Q: What chemical problem does this site pose? The target is a GreA/GreB transcription elongation factor C-terminal domain-containing protein from Candidatus Woesebacteria, and the binder is a 69-residue minibinder.

Target: MTKERINELLVFLEVEIQKAKENAKKTDEASKFIVTGPSQSGDKYHAQNAASLAQSYVNRLEELKLEISSAKDGVSQVAEPESFIEIEYEDKSTLEFYLVDNAVSLTRFLFISKDSPLGLALIGKKVGDSFSYELEENSSKRKFSGKILLIE

Starting binder: EKEKLLSELKKISPERYKVANSLYDDLEEGKEPDEEDVIKLRAWIADAEVIDPRVRKALQDLLEIIEQQ

Computed backbone of the complex, before any changes:
Amino acid sequence: MTKERINELLVFLEVEIQKAKENAKKTDEASKFIVTGPSQSGDKYHAQNAASLAQSYVNRLEELKLEISSAKDGVSQVAEPESFIEIEYEDKSTLEFYLVDNAVSLTRFLFISKDSPLGLALIGKKVGDSFSYELEENSSKRKFSGKILLIE
Amino acid sequence: EKEKLLSELKKISPERYKVANSLYDDLEEGKEPDEEDVIKLRAWIADAEVIDPRVRKALQDLLEIIEQQ
């Protein structure tokens, strides 16, 4: 992954981490003010779950930031964690994303886990190689295929 | 643009198209986005392993628009 991409991602992730920390602080504070009477015990339980999830999200973002900060500076020749990848599906639509170990759902950038169906299908492949993967959504399997256009 | 995004969602996932279309209608009318629909949007984005990455990207783009208002 290029140094320019590494720097762009680190700036973005620092901003997202600060936002996530502020939300986790607010959610934690809210969980402490809920009265634990019989009619409100469910509200406290849900508030404590929300606080735990908010902190978990912060932790996941920090793990991703650490991964990106440790990424090898240079264009990748194969699809591997800490690479930028562009693919083309059979229907000619394209998708670009970062292949990573510690994927987190965010806006602006798409992160794909190396352990996801798409990530598993790409690992070790080169530009021009074909790939395929399956997803299960509800009660059906959907098959997707395409080729790698770019790895950086 | 909105029309290109909705067209792709409709092709890939009719359910997600319906939610995204409702959120766009709210935005265009100057209304607060439906909280239940925003919750669905976030949940679908978070379910990265079972959702088509192209649909996930389209939903992420919509969420970014919502958060920028």

A: The site mixes greasy strand residues with polar loops and both kinds of charge, so a binder must cover hydrocarbon without stranding polar groups. All structures and outcomes here are computed predictions, not measurements. Each trial edits the baseline, the best binder so far.

Q: With valine in place of Gln60, in helix 4, does the binder hold on as well?

A: No, it is predicted to hold less well. Glutamine hydrogen-bonds to the backbone of target Leu106 and Phe109. Valine cannot, and rests against target Thr107 instead, while binder Arg54 loses touch with target Leu95.

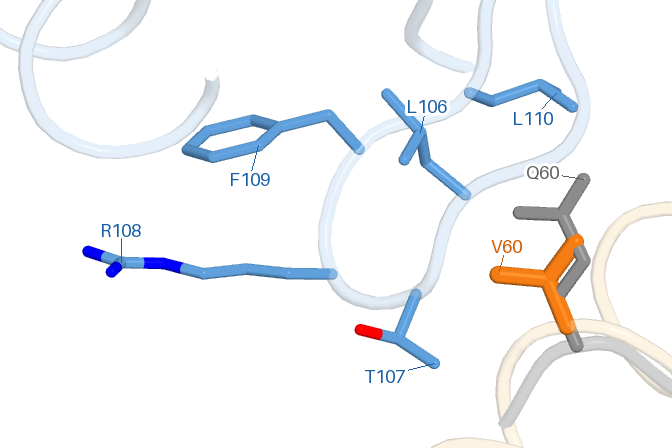
Valine in place of Gln60 near target Leu106 to Leu110, with old side chains gray, new ones orange and target residues blue. In every panel, a dashed line is a polar contact in that particular model; the text counts only contacts that most of the models share.

Q: Is binding worse with aspartate in place of each of Pro53, Arg54 and Glu64, all in helix 4?

A: Yes, far worse in the prediction, with no reliable pose. In the baseline, Pro53 meets target Ile112 and Leu118, Arg54 pairs with target Asp91, and Glu64 lies against target Thr107 and Arg108. Negative charge plausibly suits neither the greasy patch nor Asp91, but the edits cannot be separated.

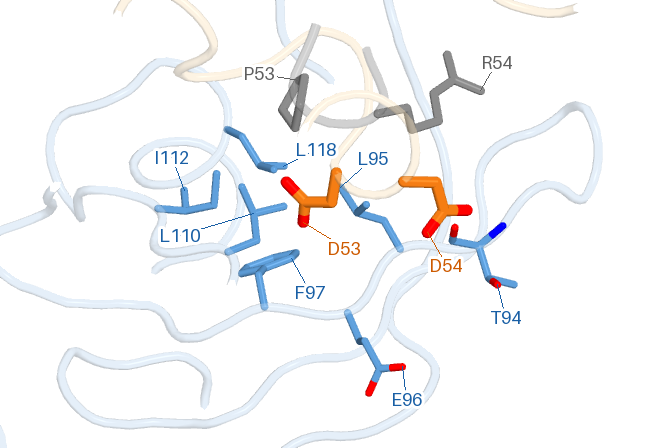
Aspartates in place of Pro53 and Arg54, laid onto the baseline pose near target Leu95, Ile112 and Leu118.

Q: Is the complex more or less stable with leucine in place of Glu49 and Pro53, and asparagine in place of Leu63?

A: Much less stable, the model predicts, and its geometry is uncertain. Loop residue Glu49 only grazes the target, whereas Pro53 and Leu63 give nonpolar contact, the latter with target Thr107. Disturbing either could matter.

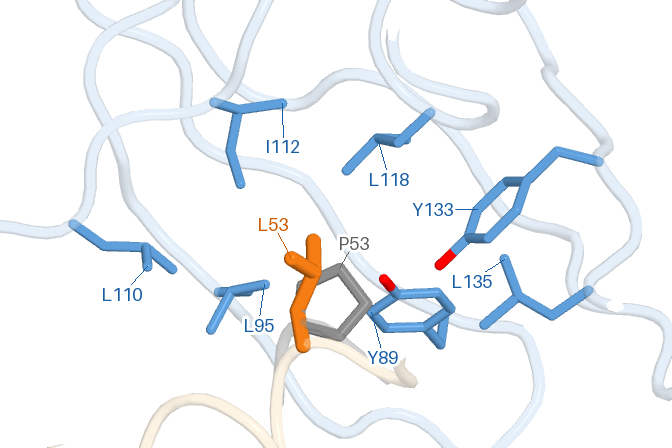
Leucine in place of Pro53 near target Ile112 and Leu118.

Q: Is binding lower or higher with leucine in place of Arg54?

A: Lower, as computed. Leucine keeps the contact with target Tyr89 and Leu95 but loses the salt bridge to Asp91 and the hydrogen bond to Ser93. Arginine's charged tip apparently matters alongside its greasy stem.

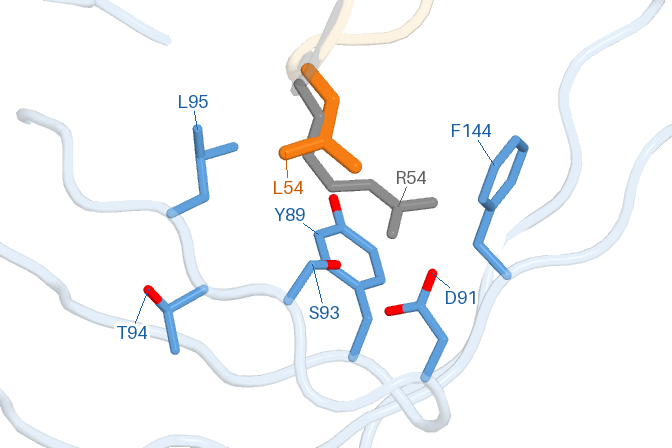
Leucine in place of Arg54 near target Tyr89, Asp91, Ser93 and Leu95.

Q: Does the hold survive phenylalanine in place of Ile51, tryptophan in place of Asp52 and glutamine in place of Arg54?

A: No, the predicted hold is far weaker, without a dependable placement. Loop residues Ile51 and Asp52 brush target Leu135 and contact Phe144, respectively. Large rings may crowd them, and glutamine cannot form the salt bridge.

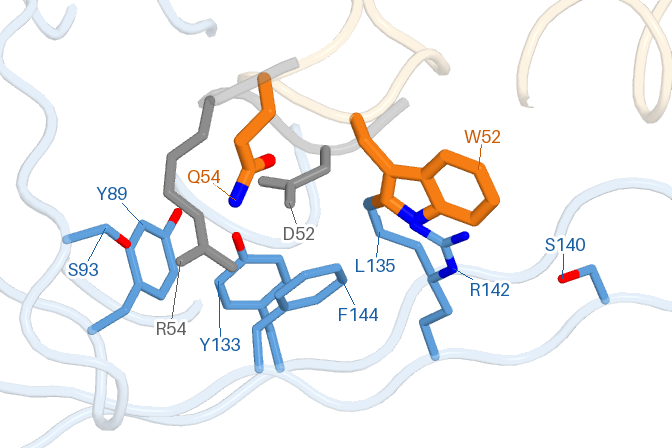
Tryptophan in place of Asp52 and glutamine in place of Arg54 near target Tyr89 and Phe144.

Q: Is binding worse with leucine in place of Ile39, in helix 3?

A: No, the predictions are comparable. Neither of these similar side chains touches the target steadily.

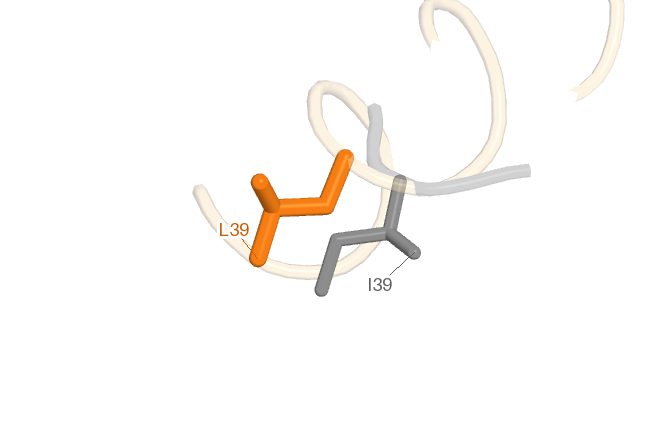
Leucine in place of Ile39, with no target residue close enough to draw.

Q: How stable is the complex with lysine in place of Ala46, leucine in place of Pro53 and glutamine in place of Glu64?

A: Less stable by prediction, with no settled pose. Ala46, in helix 3, skims target Ser105, so lysine may be too long. Leucine again replaces the compact proline, but no edit can be singled out.

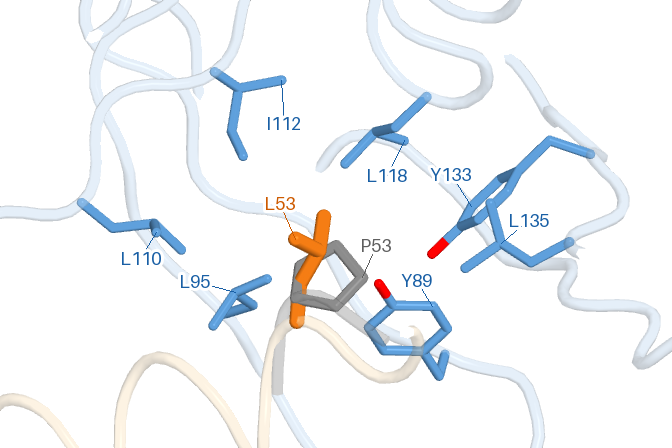
Leucine in place of Pro53 beside target Leu110, Ile112 and Leu118.

Q: Does binding rise or fall with phenylalanine in place of Lys11, asparagine in place of Ile45 and methionine in place of Arg54?

A: Predicted binding falls sharply, leaving the pose unresolved. Lys11, in helix 1, has no steady target contact, and Ile45, in helix 3, bonds to target Ser105 through its backbone. Methionine's missing charge may contribute.

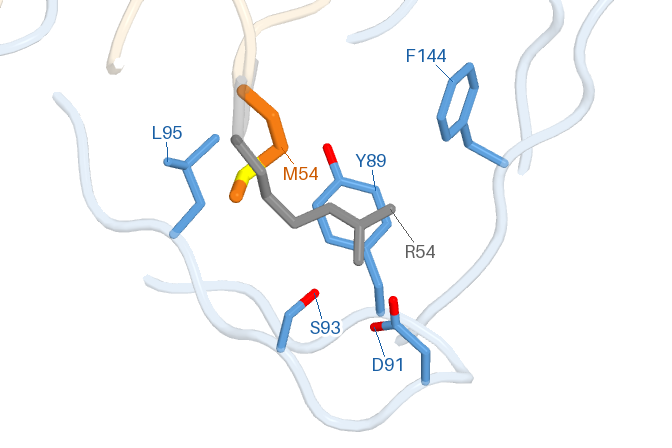
Methionine in place of Arg54 near target Asp91 and Leu95.

Q: Does the binder hold as well with lysine in place of Arg16, threonine in place of Arg54 and isoleucine in place of Arg56?

A: No, far less well in the model, which cannot place it confidently. Arg16, in helix 2, makes no lasting contact. Arg56 lies against target Leu110 and hydrogen-bonds to the Phe111 backbone. The short replacements at 54 and 56 cannot reproduce arginine's polar reach.

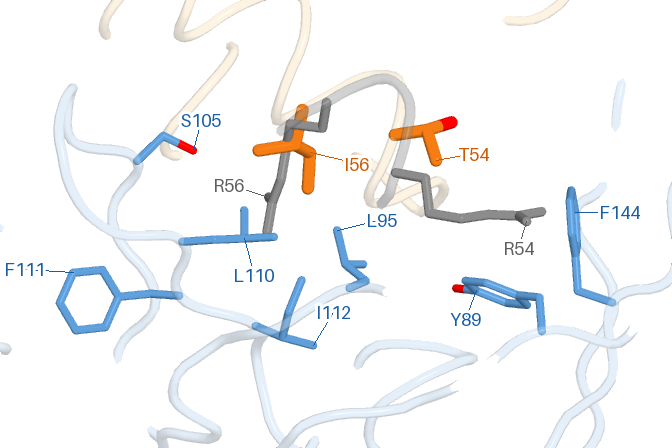
Threonine in place of Arg54 and isoleucine in place of Arg56 near target Leu95, Leu110 and Phe111.

Q: Is binding worse with phenylalanine in place of Trp44, lysine in place of Arg54 and leucine in place of Gln60?

A: Yes, it is predicted to be worse, with an uncertain pose. Trp44, in helix 3, has no steady target contact. Lysine keeps the charge at 54, but leucine cannot make Gln60's hydrogen bonds, so lysine's own effect stays unknown.

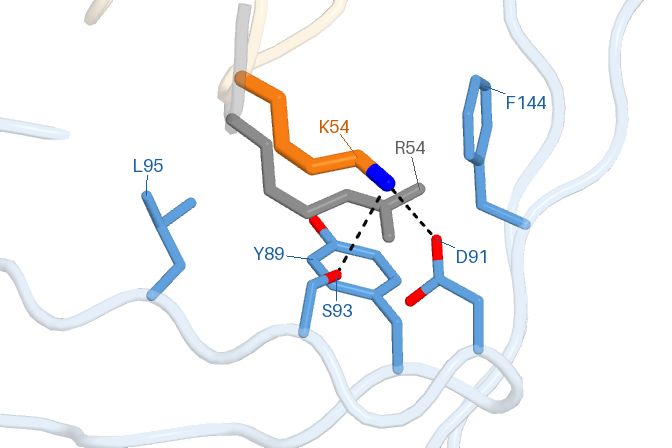
Lysine in place of Arg54 near target Asp91 and Ser93.

Q: Is the complex more or less stable with tyrosine in place of Glu35, methionine in place of Ala58 and valine in place of Gln60?

A: More stable, as modelled, and all three edits enter the baseline. Valine trades glutamine's hydrogen bonds for contact with target Thr107 and Arg108. Binder Arg42 takes over Ile45's backbone bond to target Ser105, while binder Glu49 and Val50 meet target Pro117 and Glu137. Valine alone loses ground, so Tyr35 in helix 3 or Met58 in helix 4 presumably helps, though neither steadily touches the target.

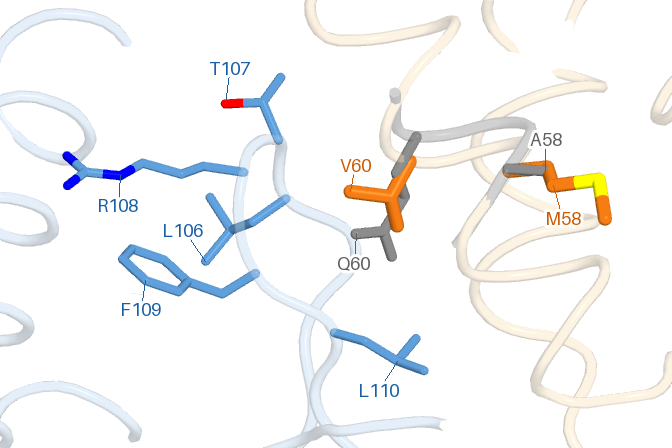
Valine in place of Gln60 and methionine in place of Ala58 near target Thr107 and Arg108.

Q: Is binding lower or higher with just asparagine in place of Leu63?

A: Much lower in the prediction, and no trustworthy pose emerges. Leucine rests against target Thr107, and a shorter, polar amide probably replaces that contact poorly.

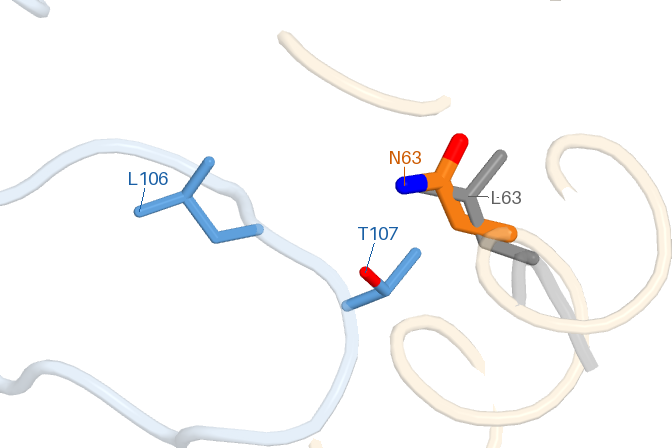
Asparagine in place of Leu63 near target Leu106 and Thr107.

Q: Does the hold last with phenylalanine in place of Ala46, tyrosine in place of Lys57 and threonine in place of Val60?

A: No, the computed hold is far weaker and the placement doubtful. Lys57's flexible stem lies across target Leu95 and Leu110. Rings may fit poorly there or beside target Ser105, and threonine adds polarity against Thr107.

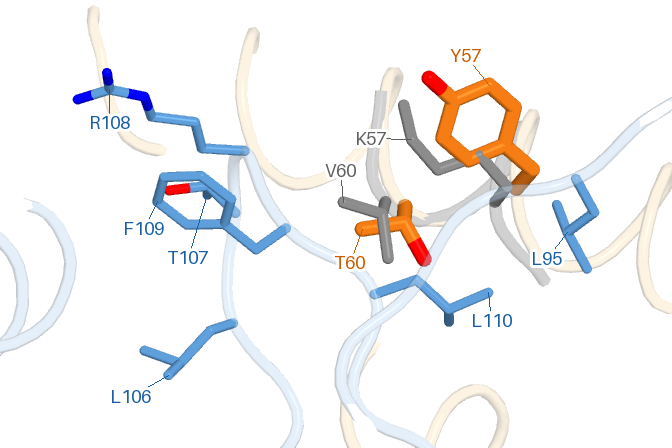
Tyrosine in place of Lys57 and threonine in place of Val60, laid onto the baseline pose near target Leu95, Thr107 and Leu110.

Q: Is binding worse with aspartate in place of Val50, in the loop before helix 4?

A: No, it is predicted to be far better, and the edit joins the baseline. Valine lies against target Glu137, whereas aspartate only grazes Leu135, Glu136 and Glu137. Binder Arg42 now bonds to target Ser105 through its side chain, and binder Ala46 meets target Val104, although binder Glu64 leaves target Arg108. An acid near acids hardly explains the gain, so the loop may be reseating helix 3.

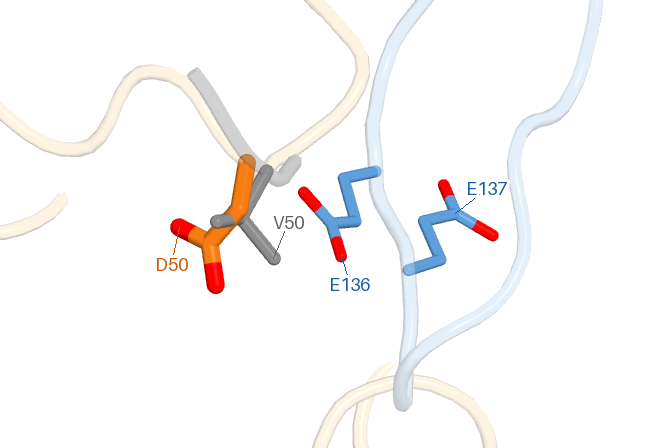
Aspartate in place of Val50 near target Glu136 and Glu137.

Q: On this baseline, is the complex more or less stable with leucine in place of Ile39?

A: About equally stable, by prediction. Leucine brushes target Leu53 and binder Glu8 pairs with target Arg142, but binder Ala46 and Val60 lose contact with target Ser105 and Arg108. The baseline keeps isoleucine.

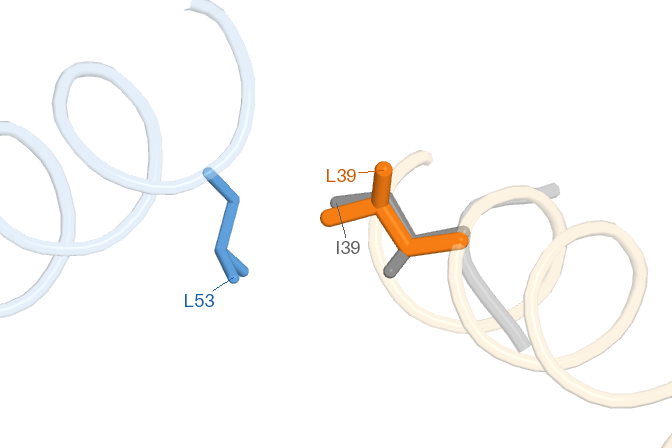
Leucine in place of Ile39 near target Leu53.

Q: Is binding lower or higher with isoleucine in place of Leu27, in helix 2?

A: Neither, the predictions are essentially the same. Both side chains lack steady target contact, and leucine stays.

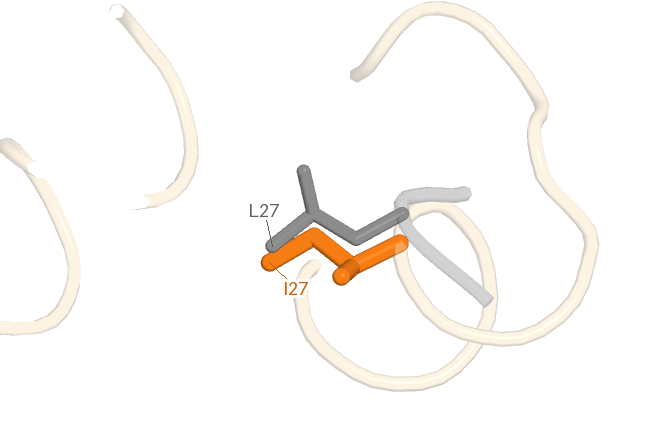
Isoleucine in place of Leu27, with no target residue in drawing range.

Q: Does the binder hold as well with phenylalanine in place of Ala43, valine in place of Leu59 and asparagine in place of Leu63?

A: No, it is expected to hold less well, despite new contacts. Phe43 brings helix 3 against target Leu53, Ser56 and Arg60, and Val59 grazes Ser105. Asn63 here keeps touching target Thr107 and hydrogen-bonds to Ser105 and the Leu106 backbone. However, binder Arg42 loses its bonds to Ser105, which may outweigh those gains.

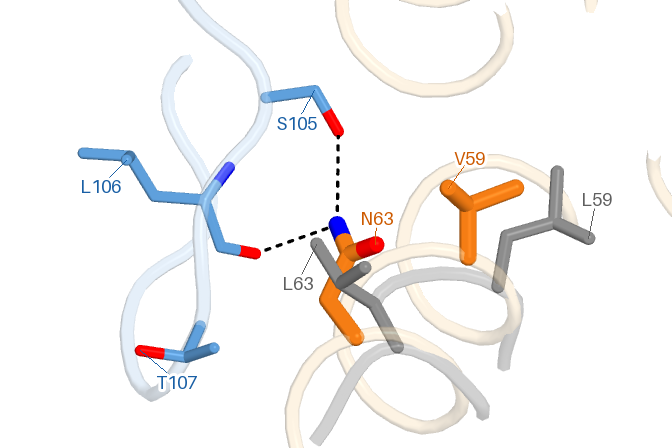
Valine in place of Leu59 and asparagine in place of Leu63 near target Ser105, Leu106 and Thr107.

Q: Which design comes out best?

A: The one carrying Tyr35, Asp50, Met58 and Val60, with a confident modelled interface and far better predicted binding than the start.

Final binder: EKEKLLSELKKISPERYKVANSLYDDLEEGKEPDYEDVIKLRAWIADAEDIDPRVRKMLVDLLEIIEQQ

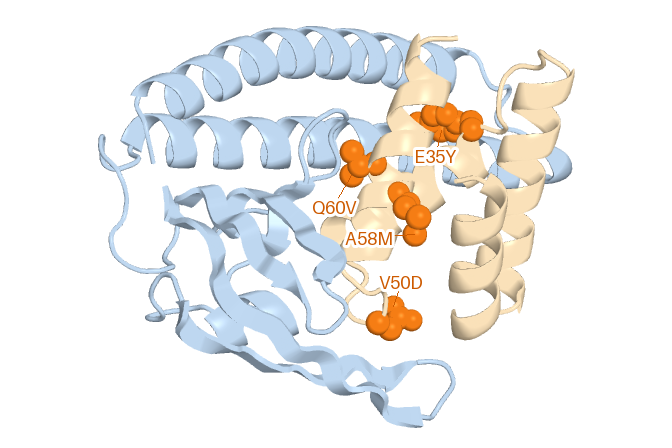
The final complex, with the target pale blue, the binder pale orange and changed side chains as orange spheres.

Q: What does this target want from a binder?

A: The predictions favor arginine at binder position 54, covering target Tyr89 and Leu95 while bonding to Asp91 and Ser93, and nonpolar leucine at 63 against target Thr107. They favor aspartate over valine at 50, and valine at 60 only alongside the edits at 35 and 58.

Less directly, they support compact Pro53 against target Ile112 and Leu118, Lys57's long stem across target Leu95 and Leu110, small Ala46 beside target Val104, and Arg42 hydrogen-bonding to target Ser105. Binder Asp47 also pairs with target Arg60, and binder Asp52 bonds to target Tyr133.

The predictions argue against removing the charge at 54 or putting asparagine at 63. Bulky residues at 46, 52, 53 and 57 are suspect, though tried only in combinations, and extra contacts do not guarantee better predicted binding.